Designing an antibody Fv against ORF139

The target, ORF139: MERLDRDKALEILNKTSIVLQNQEDFNVSEVRDVYGAKCVTIGYDTEDYFLIYDNNKLTLNSKPNDSGFDNTVTVNSFEDILNTIGEED

The starting VH and VL, each numbered sequentially from its first residue: VH: QVQLVQSGAEVKKPGASVKVSCKASGYNFTSDYMHWVRQAPGQGLEWIGKINPENDKTHFNQKFEDRATLTVDRSTSTVYMELSSLRSEDTAVYYCAKELYMALAYWGQGTTVTVSS VL: DIQMTQSPSSLSASVGDRVTITCRTSGNRILGLAWYQQKPGKAPKLLIYNIKSLADAVPSRFSGSGSGTDYTLTISSLQPEDFATYYCQHLSLKSSTFGGGTKVEIK

Predicted starting complex, target first:
């Protein structure tokens, strides 16, 4: 299902920020409001990812361009986020 | 307040099965994994497995994978752990525990399962 | 499967002592690293999550640290109520393992 409840999305955003903030390989932000959307920025390796909740969808975005992002993946869990960024158990 | 209330003590013979329940309240039941952990008398904590109450996805300690079953009744906010082919070594206190931020933040009171002839 | 080697298995210390308990993992990447306190006849209680974050209502004398394969729980000034067994736990997306436990006895 591509649409995600707001309370569930906030749980995933908070979990991502809190769990990754103490990990050596990650540079992660707190949950922030960016132009009316909730966002967590995730630095991993040489790539920046933008976890964004907007329009009832949670997406993991990377490679920004003039109009948005070259890469956008709909995610529904913390597991989806980590599996998208890299290989994880 | 988050509460995990487990079913009562069980006494079983070798070869039988046991099913322990864990009823959750005080939070969004499907928000994160429910884990099962056991502790034999005088021993440490041993992780059995976990279930995602939203989609029934499970993961197990390899030791238990062929004998343990985790199920969910979302209508009653209850998780069940069934362990089959019981041996005396399965005598332990069995705990359910709720995951939050990749840690076991809330624990049930424990269920004593005794396996003896 | 990740192995967790916790040491020491037991220790005795006086009130006011600094106590350090260590866990070493066989894996090289940890998503969840937590510490628990367990008193006899009770369920474990979460002390530290995410390596160094203090759980609610846990006294500030408890702290966690570590990276890579080596992690520690420190009690800066041992109190009589800290008599307990302590466990570390590794959590990944698919599995989890507890350390063997450290029994702390107050002299």
């Amino acid at each position: 299902m591509e649409r995600l409840d707001r309370d569930k999305a906030l749980e995933i955003l908070n979990k991502t920020s809190i769990v990754l903030q103490n990990q050596e390989d990650f540079n992660v932000s707190e949950v922030r409001d960016v132009y009316g959307a909730k966002c967590v920025t995730i630095g991993y390796d040489t790539e920046d990812y933008f976890l964004i909740y907007d329009n009832n969808k949670l997406t993991l975005n990377s490679k920004p361009n003039d109009s948005g992002f070259d890469n956008t993946v709909t995610v529904n869990s913390f597991e989806d986020i980590l599996n998208t960024i890299g290989e994880e158990d | 307040q988050v509460q995990l209330v487990q079913s009562g003590a069980e006494v079983k013979k070798p070869g039988a099965s046991v099913k322990v329940s864990c009823k959750a309240s005080g939070y969004n039941f499907t928000s994160d994994y429910m884990h099962w952990v056991r502790q034999a008398p005088g021993q440490g904590l041993e992780w059995i497995g976990k279930i995602n109450p939203e989609n029934d996805k499970t993961h197990f300690n390899q030791k238990f994978e062929d004998r343990a079953t985790l199920t969910v009744d979302r209508s009653t906010s209850t998780v069940y752990m069934e362990l089959s082919s019981l041996r005396s070594e399965d005598t332990a206190v069995y705990y359910c525990a709720k995951e939050l931020y990749m840690a076991l933040a809330y624990w049930g009171q424990g269920t004593t399962v005794t396996v003896s002839s | 499967d990740i192995q967790m080697t916790q040491s020491p298995s037991s220790l005795s210390a006086s009130v006011g002592d600094r106590v350090t308990i260590t866990c070493r993992t066989s894996g090289n990447r940890i998503l969840g690293l937590a510490w628990y306190q367990q008193k006899p006849g009770k369920a474990p209680k979460l002390l530290i999550y995410n390596i160094k974050s203090l759980a609610d209502a846990v006294p500030s004398r408890f702290s966690g640290s570590g990276s890579g394969t080596d992690y520690t729980l420190t009690i800066s000034s041992l109190q009589p109520e800290d008599f307990a067994t302590y466990y570390c736990q590794h959590l990944s997306l698919k599995s989890s393992t507890f350390g063997g436990g450290t029994k702390v006895e107050i002299k």

Every structure and outcome below is a model's prediction and has not been checked by experiment.

1. The first variant pairs VH Y101D with VL S92P. In CDR-H3, Y101 rests against target K15 and I18, while S92 in CDR-L3 touches target D89. For binding, the pair is predicted to be very harmful, and the model cannot place the antibody reliably. Aspartate probably suits nonpolar I18 poorly, though proline may also distort its loop.

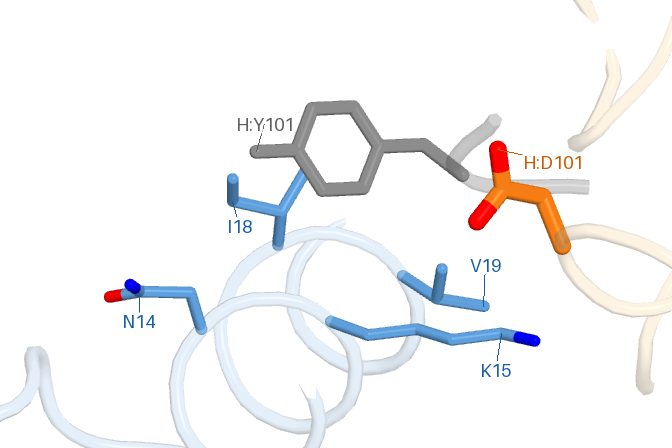
VH Y101D near target K15, I18 and V19, with the old side chain gray, the new one orange and the target blue. In every panel, a dashed line is a polar contact in that particular model; some don't hold up in repeat predictions, and the text doesn't count them.

2. VL S53N replaces a CDR-L2 serine that only grazes target N22. Put simply, it is expected to make the antibody stick more tightly, and this variant becomes the current lead. N53 hydrogen-bonds to N22, probably because the longer amide reaches that target loop more easily.

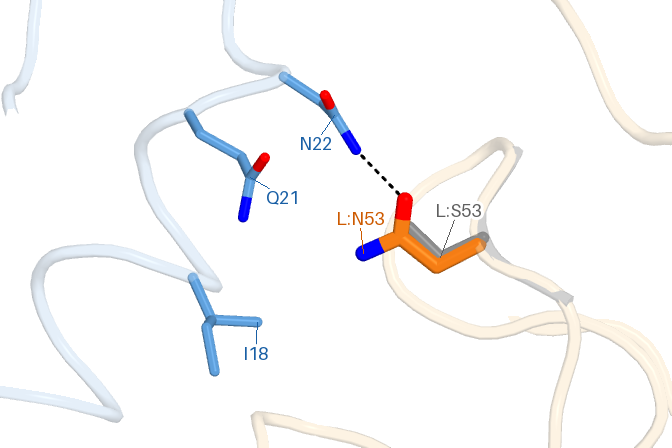
VL S53N beside target I18, Q21 and N22.

3. VH Y101K comes with VL K52R. Y101 lies against target N14, K15 and I18, and K52 against target N22. If these go ahead, the current lead is predicted to remain much the better binder. No dependable pose emerges. A lysine beside target K15 could be repelled, but the arginine's share is unknown.

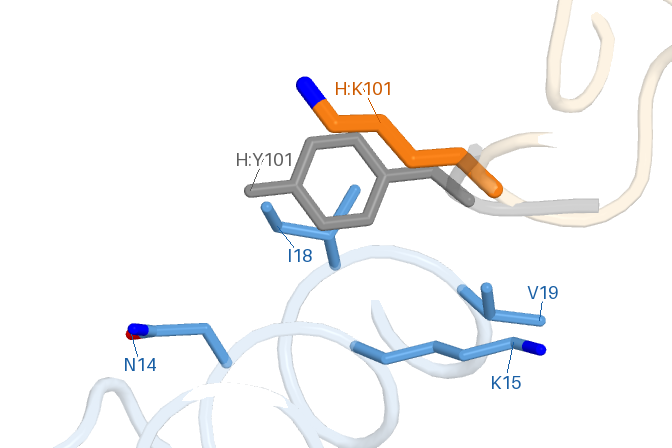
VH Y101K near target N14, K15 and I18.

4. VH D32K reverses a CDR-H1 charge that forms a salt bridge with target K15. VL L31I alters a CDR-L1 residue that touches target L82 and hydrogen-bonds to target Q23 through its backbone. Here is the call: predicted binding is sharply down. The model settles on no clear complex. Turning attraction to K15 into repulsion is a plausible cause, though neither replacement is tested alone.

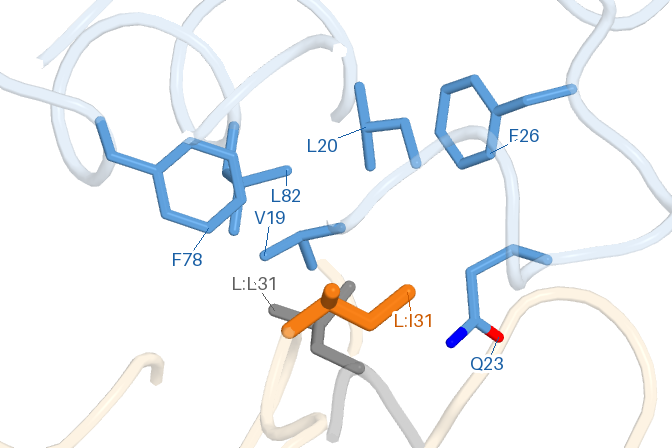
VL L31I near target Q23 and L82.

5. VH S31N and VH Y33Q both fall in CDR-H1, where S31 brushes target K8 and E11, and Y33 hydrogen-bonds to target E79. For binding, they are predicted to be harmful. N31 meets E11, but Q33 finds no lasting partner. VH T30 loses its backbone bond to K8, and VH D32 gives up target K15 and sits near the like-charged E11. These losses probably outweigh the new contact.

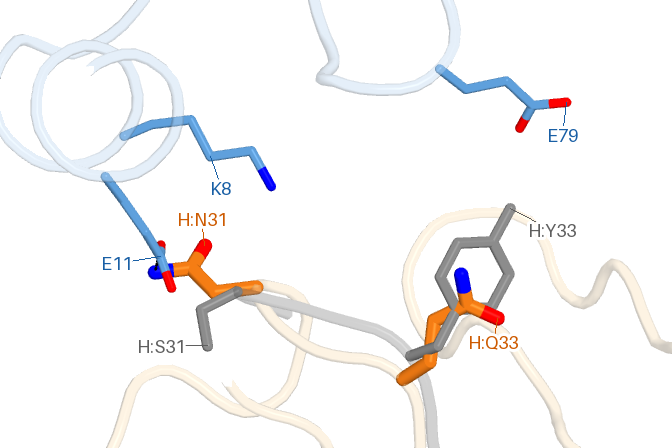
VH S31N and Y33Q with target K8, E11 and E79.

6. VL L31K replaces the leucine that touches target L82 and makes a backbone bond to target Q23. Put simply, the antibody should stick about as before in the model, so the current lead stays. K31 keeps both contacts and adds a salt bridge to target E87, while VH M102 slips off target K15. The changes may cancel, or an exposed salt bridge may be worth little against water.

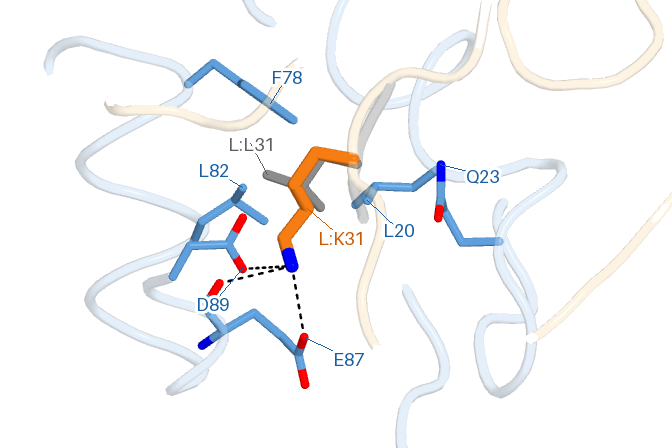
VL L31K with target Q23, L82 and E87.

7. VL I30F and VL G32W put aromatic rings into CDR-L1. I30 hardly reaches target Q23, and G32 has no stable contact. If both go ahead, the current lead is predicted to be outperformed, and both are carried forward. F30 lies against target F26, Y44, L82 and G86. W32 covers target V19, Q23, F78 and L82 and hydrogen-bonds to the V19 backbone. Together the rings probably bury nonpolar surface that the smaller residues left unfilled.

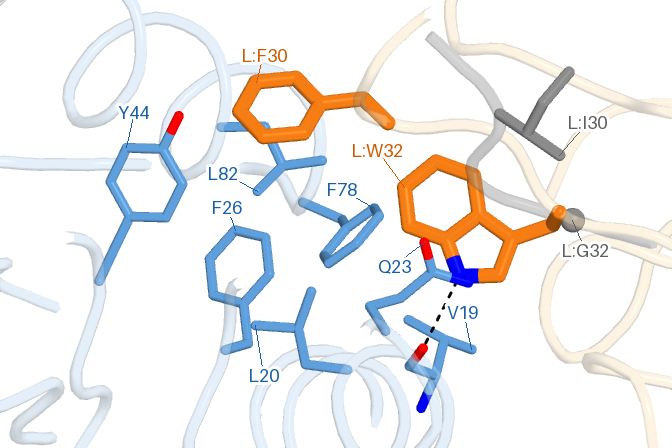
VL I30F and G32W among target V19, F26, Y44, F78 and L82, with the old binder laid onto the new pose.

8. VH E99Y and VH Y101W alter CDR-H3, where E99 forms a salt bridge with target K15 and Y101 covers target K15, I18 and V19. Here is the call: computed binding is far down, with no trustworthy placement. Tyrosine cannot supply the lost negative charge, and the added bulk may crowd the target helix.

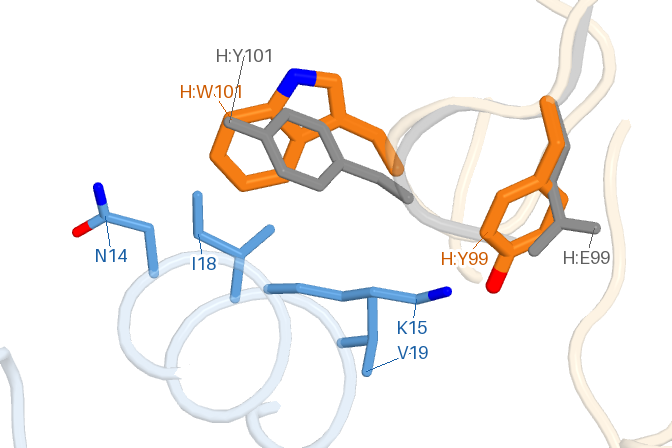
VH E99Y and Y101W near target K15, I18 and V19, laid onto the earlier design's pose.

9. VH D32G accompanies VL N50G. D32 pairs with target K15. N50, in CDR-L2, touches target V19 and N22 and hydrogen-bonds to the backbones of target I18 and V19, to target Q23 and, through its own backbone, to N22. For binding, the pair is predicted to be severely harmful, leaving the docking uncertain. Glycine has no side chain, so two polar anchors are probably lost together.

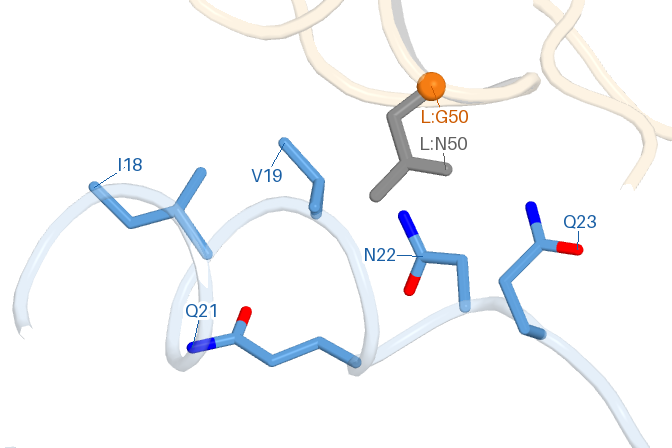
VL N50G near target I18, V19, N22 and Q23, laid onto the earlier design's pose.

10. VL N50H changes that same hydrogen-bonding asparagine on its own. Put simply, the antibody is expected to stick far less tightly. The pose shifts, H50 retains only contact with target V19, and VL I51 and K52 leave target N22. Histidine can form hydrogen bonds, but its larger ring probably cannot match the amide's geometry here.

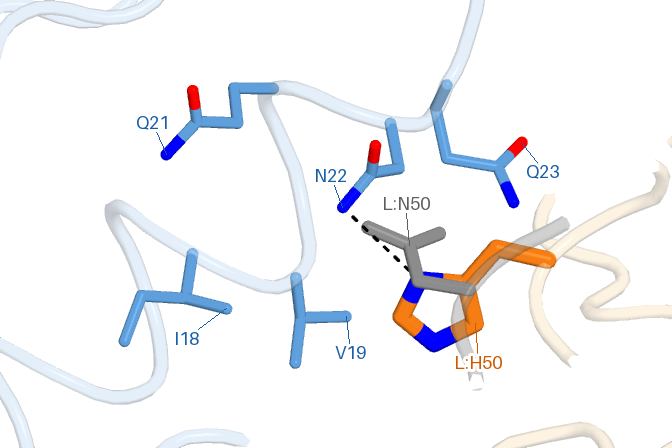
VL N50H beside target I18, V19, N22 and Q23.

11. VH E99R reverses a charge paired with target K15, and VL Y49I replaces a framework residue that skims target I18. If these go ahead, the current lead is predicted to bind far better. The variant has no convincing pose. Repulsion from K15 is a likely contributor, though Y49 might also support neighbouring loops.

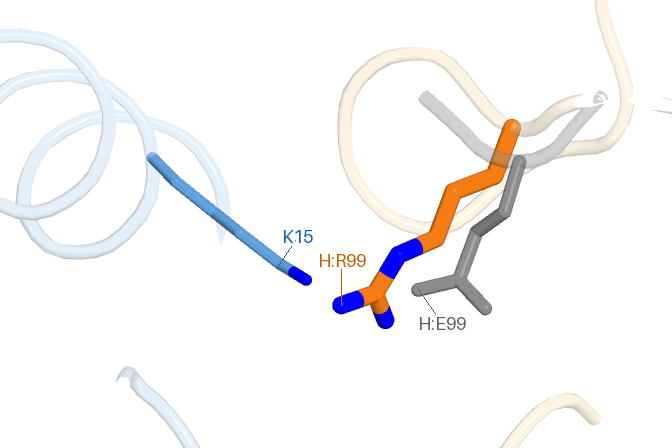
VH E99R near target K15, laid onto the earlier design's pose.

12. VH Y101M and VL W32L exchange rings for aliphatic side chains. Y101 covers target K15, I18 and V19, while W32 bonds to the V19 backbone and spans target V19, Q23, F78 and L82. Here is the call: predicted binding is steeply down. M101 loses V19, whereas L32 keeps only V19, without the hydrogen bond. Being nonpolar seems insufficient without the rings' breadth, although the two effects cannot be separated.

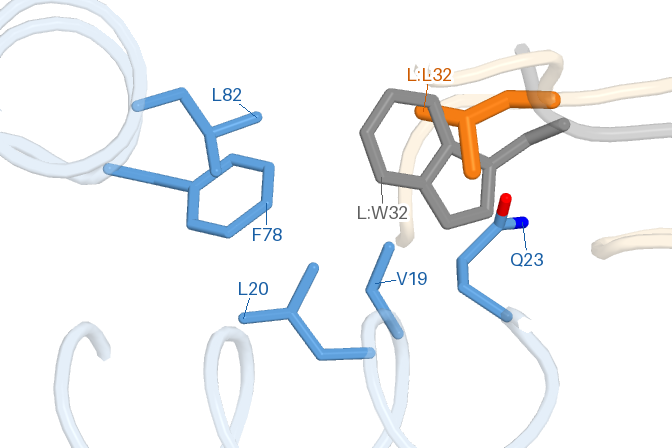
VL W32L near target V19, Q23, F78 and L82.

13. VL F30M joins VL Y49A. F30 sits against target F26, Y44, L82 and G86, and Y49 lightly touches target I18. For binding, the pair is predicted to be harmful. M30 loses L82, A49 has no lasting contact, and VH E99 and M102 disengage from target K15. A new salt bridge from VL R29 to target D45 apparently fails to compensate.

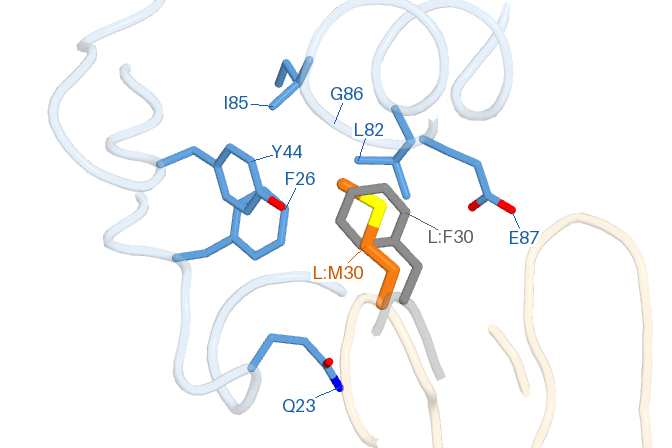
VL F30M with target F26, Y44, L82 and G86.

14. VL R29M removes an arginine that hydrogen-bonds to target Y44 and pairs with target D89. VL F30W enlarges the ring on target F26, Y44, L82 and G86. Put simply, modelled binding is about as tight as before, and neither is kept. W30 adds target I85, while M29 just brushes Y44. Extra packing may offset the lost polar contacts, or both may matter little.

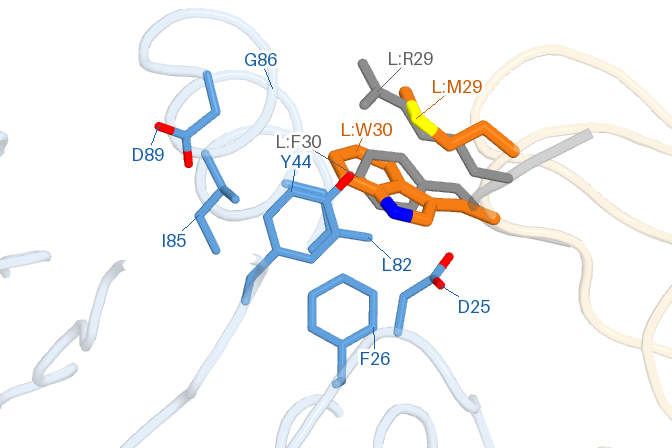
VL R29M and F30W near target F26, Y44, I85 and D89.

15. VL L31K returns, now with VL L91N in CDR-L3. L31 makes its backbone bond to target Q23, and L91 has no regular target contact. If both go ahead, the current lead is predicted to be outperformed, so this variant takes over. K31 keeps the bond, and N91 also stays off the target. Nearby, VL R29 and F30 leave target Y44, R29 gaining target F26 and the E24 backbone, and F30 gaining Q23. CDR-L1 may settle differently, but the contacts do not clearly explain the gain.

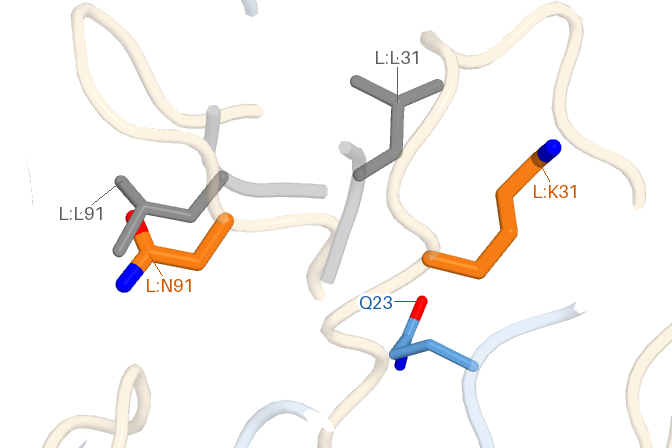
VL L31K and L91N, shown with target Q23.

16. VL W32G restores the original glycine in place of the ring that touches target V19 and F78 and bonds to the V19 backbone. Here is the call: predicted binding is down. G32 contacts nothing consistently. VL F30 moves onto V19 and F78, while VL R29 loses target E24, F26 and E87. This lone replacement shows that W32 contributes, probably by filling space and positioning its loop.

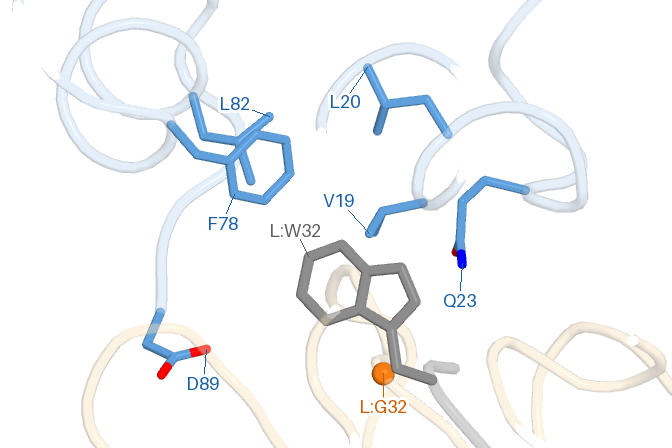
VL W32G near target V19 and F78.

17. VL W32R replaces that tryptophan on target V19 and F78, and VL N53S replaces the asparagine bonded to target N22. For binding, the pair is predicted to be very harmful. R32 touches only V19, losing the backbone bond. S53 still bonds to N22, so that bond does not strictly require asparagine. A charge on this nonpolar patch is the likelier problem, though it is not isolated.

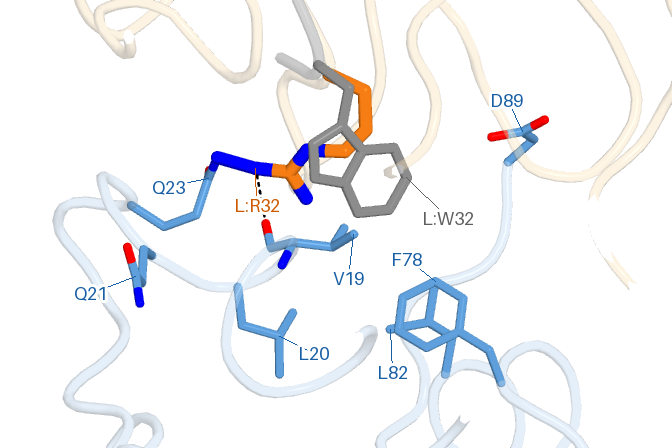
VL W32R near target V19, L20 and F78.

The best design overall is variant 15, which carries VL I30F, L31K, G32W, S53N and L91N. It is predicted to bind far better than the start, with a confidently modelled interface.

Its sequence: VH: QVQLVQSGAEVKKPGASVKVSCKASGYNFTSDYMHWVRQAPGQGLEWIGKINPENDKTHFNQKFEDRATLTVDRSTSTVYMELSSLRSEDTAVYYCAKELYMALAYWGQGTTVTVSS VL: DIQMTQSPSSLSASVGDRVTITCRTSGNRFKWLAWYQQKPGKAPKLLIYNIKNLADAVPSRFSGSGSGTDYTLTISSLQPEDFATYYCQHNSLKSSTFGGGTKVEIK

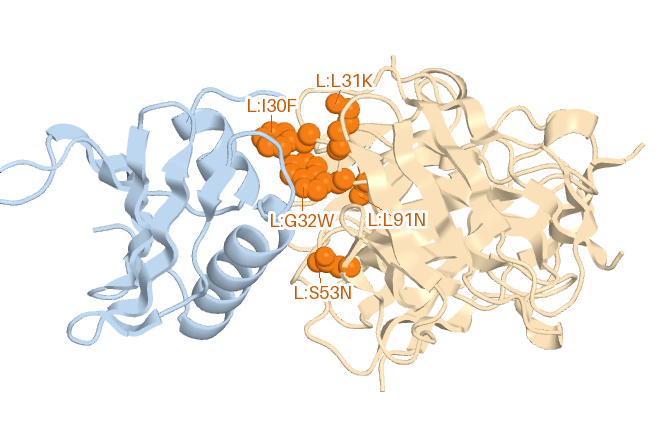
The final complex, with the target pale blue, the binder pale orange and side chains that differ from the start as orange spheres.

Against ORF139, the predictions favor aromatic side chains on the nonpolar surface formed by target V19, L20, F26, F78 and L82. Tryptophan at VL 32 has the clearest support, alongside a ring at VL 30 and VL L93 resting on target F78 and L82. Along the target loop from Q21 to Q23, they favor compact amides, especially VL N50, which also bonds to the target I18 backbone, and VL N53.

Around target K15, they favor the acids VH D32 and E99, with VH Y101 and M102 packing against the helix and VH E54 pairing with target K8. Every variant changing D32, E99 or Y101 fares far worse in the model, although each also carries a second replacement.

The predictions argue against positive charge facing K15, histidine or glycine at VL 50, and smaller or charged side chains at VL 32. A new salt bridge at the edge of the site does not by itself promise better predicted binding.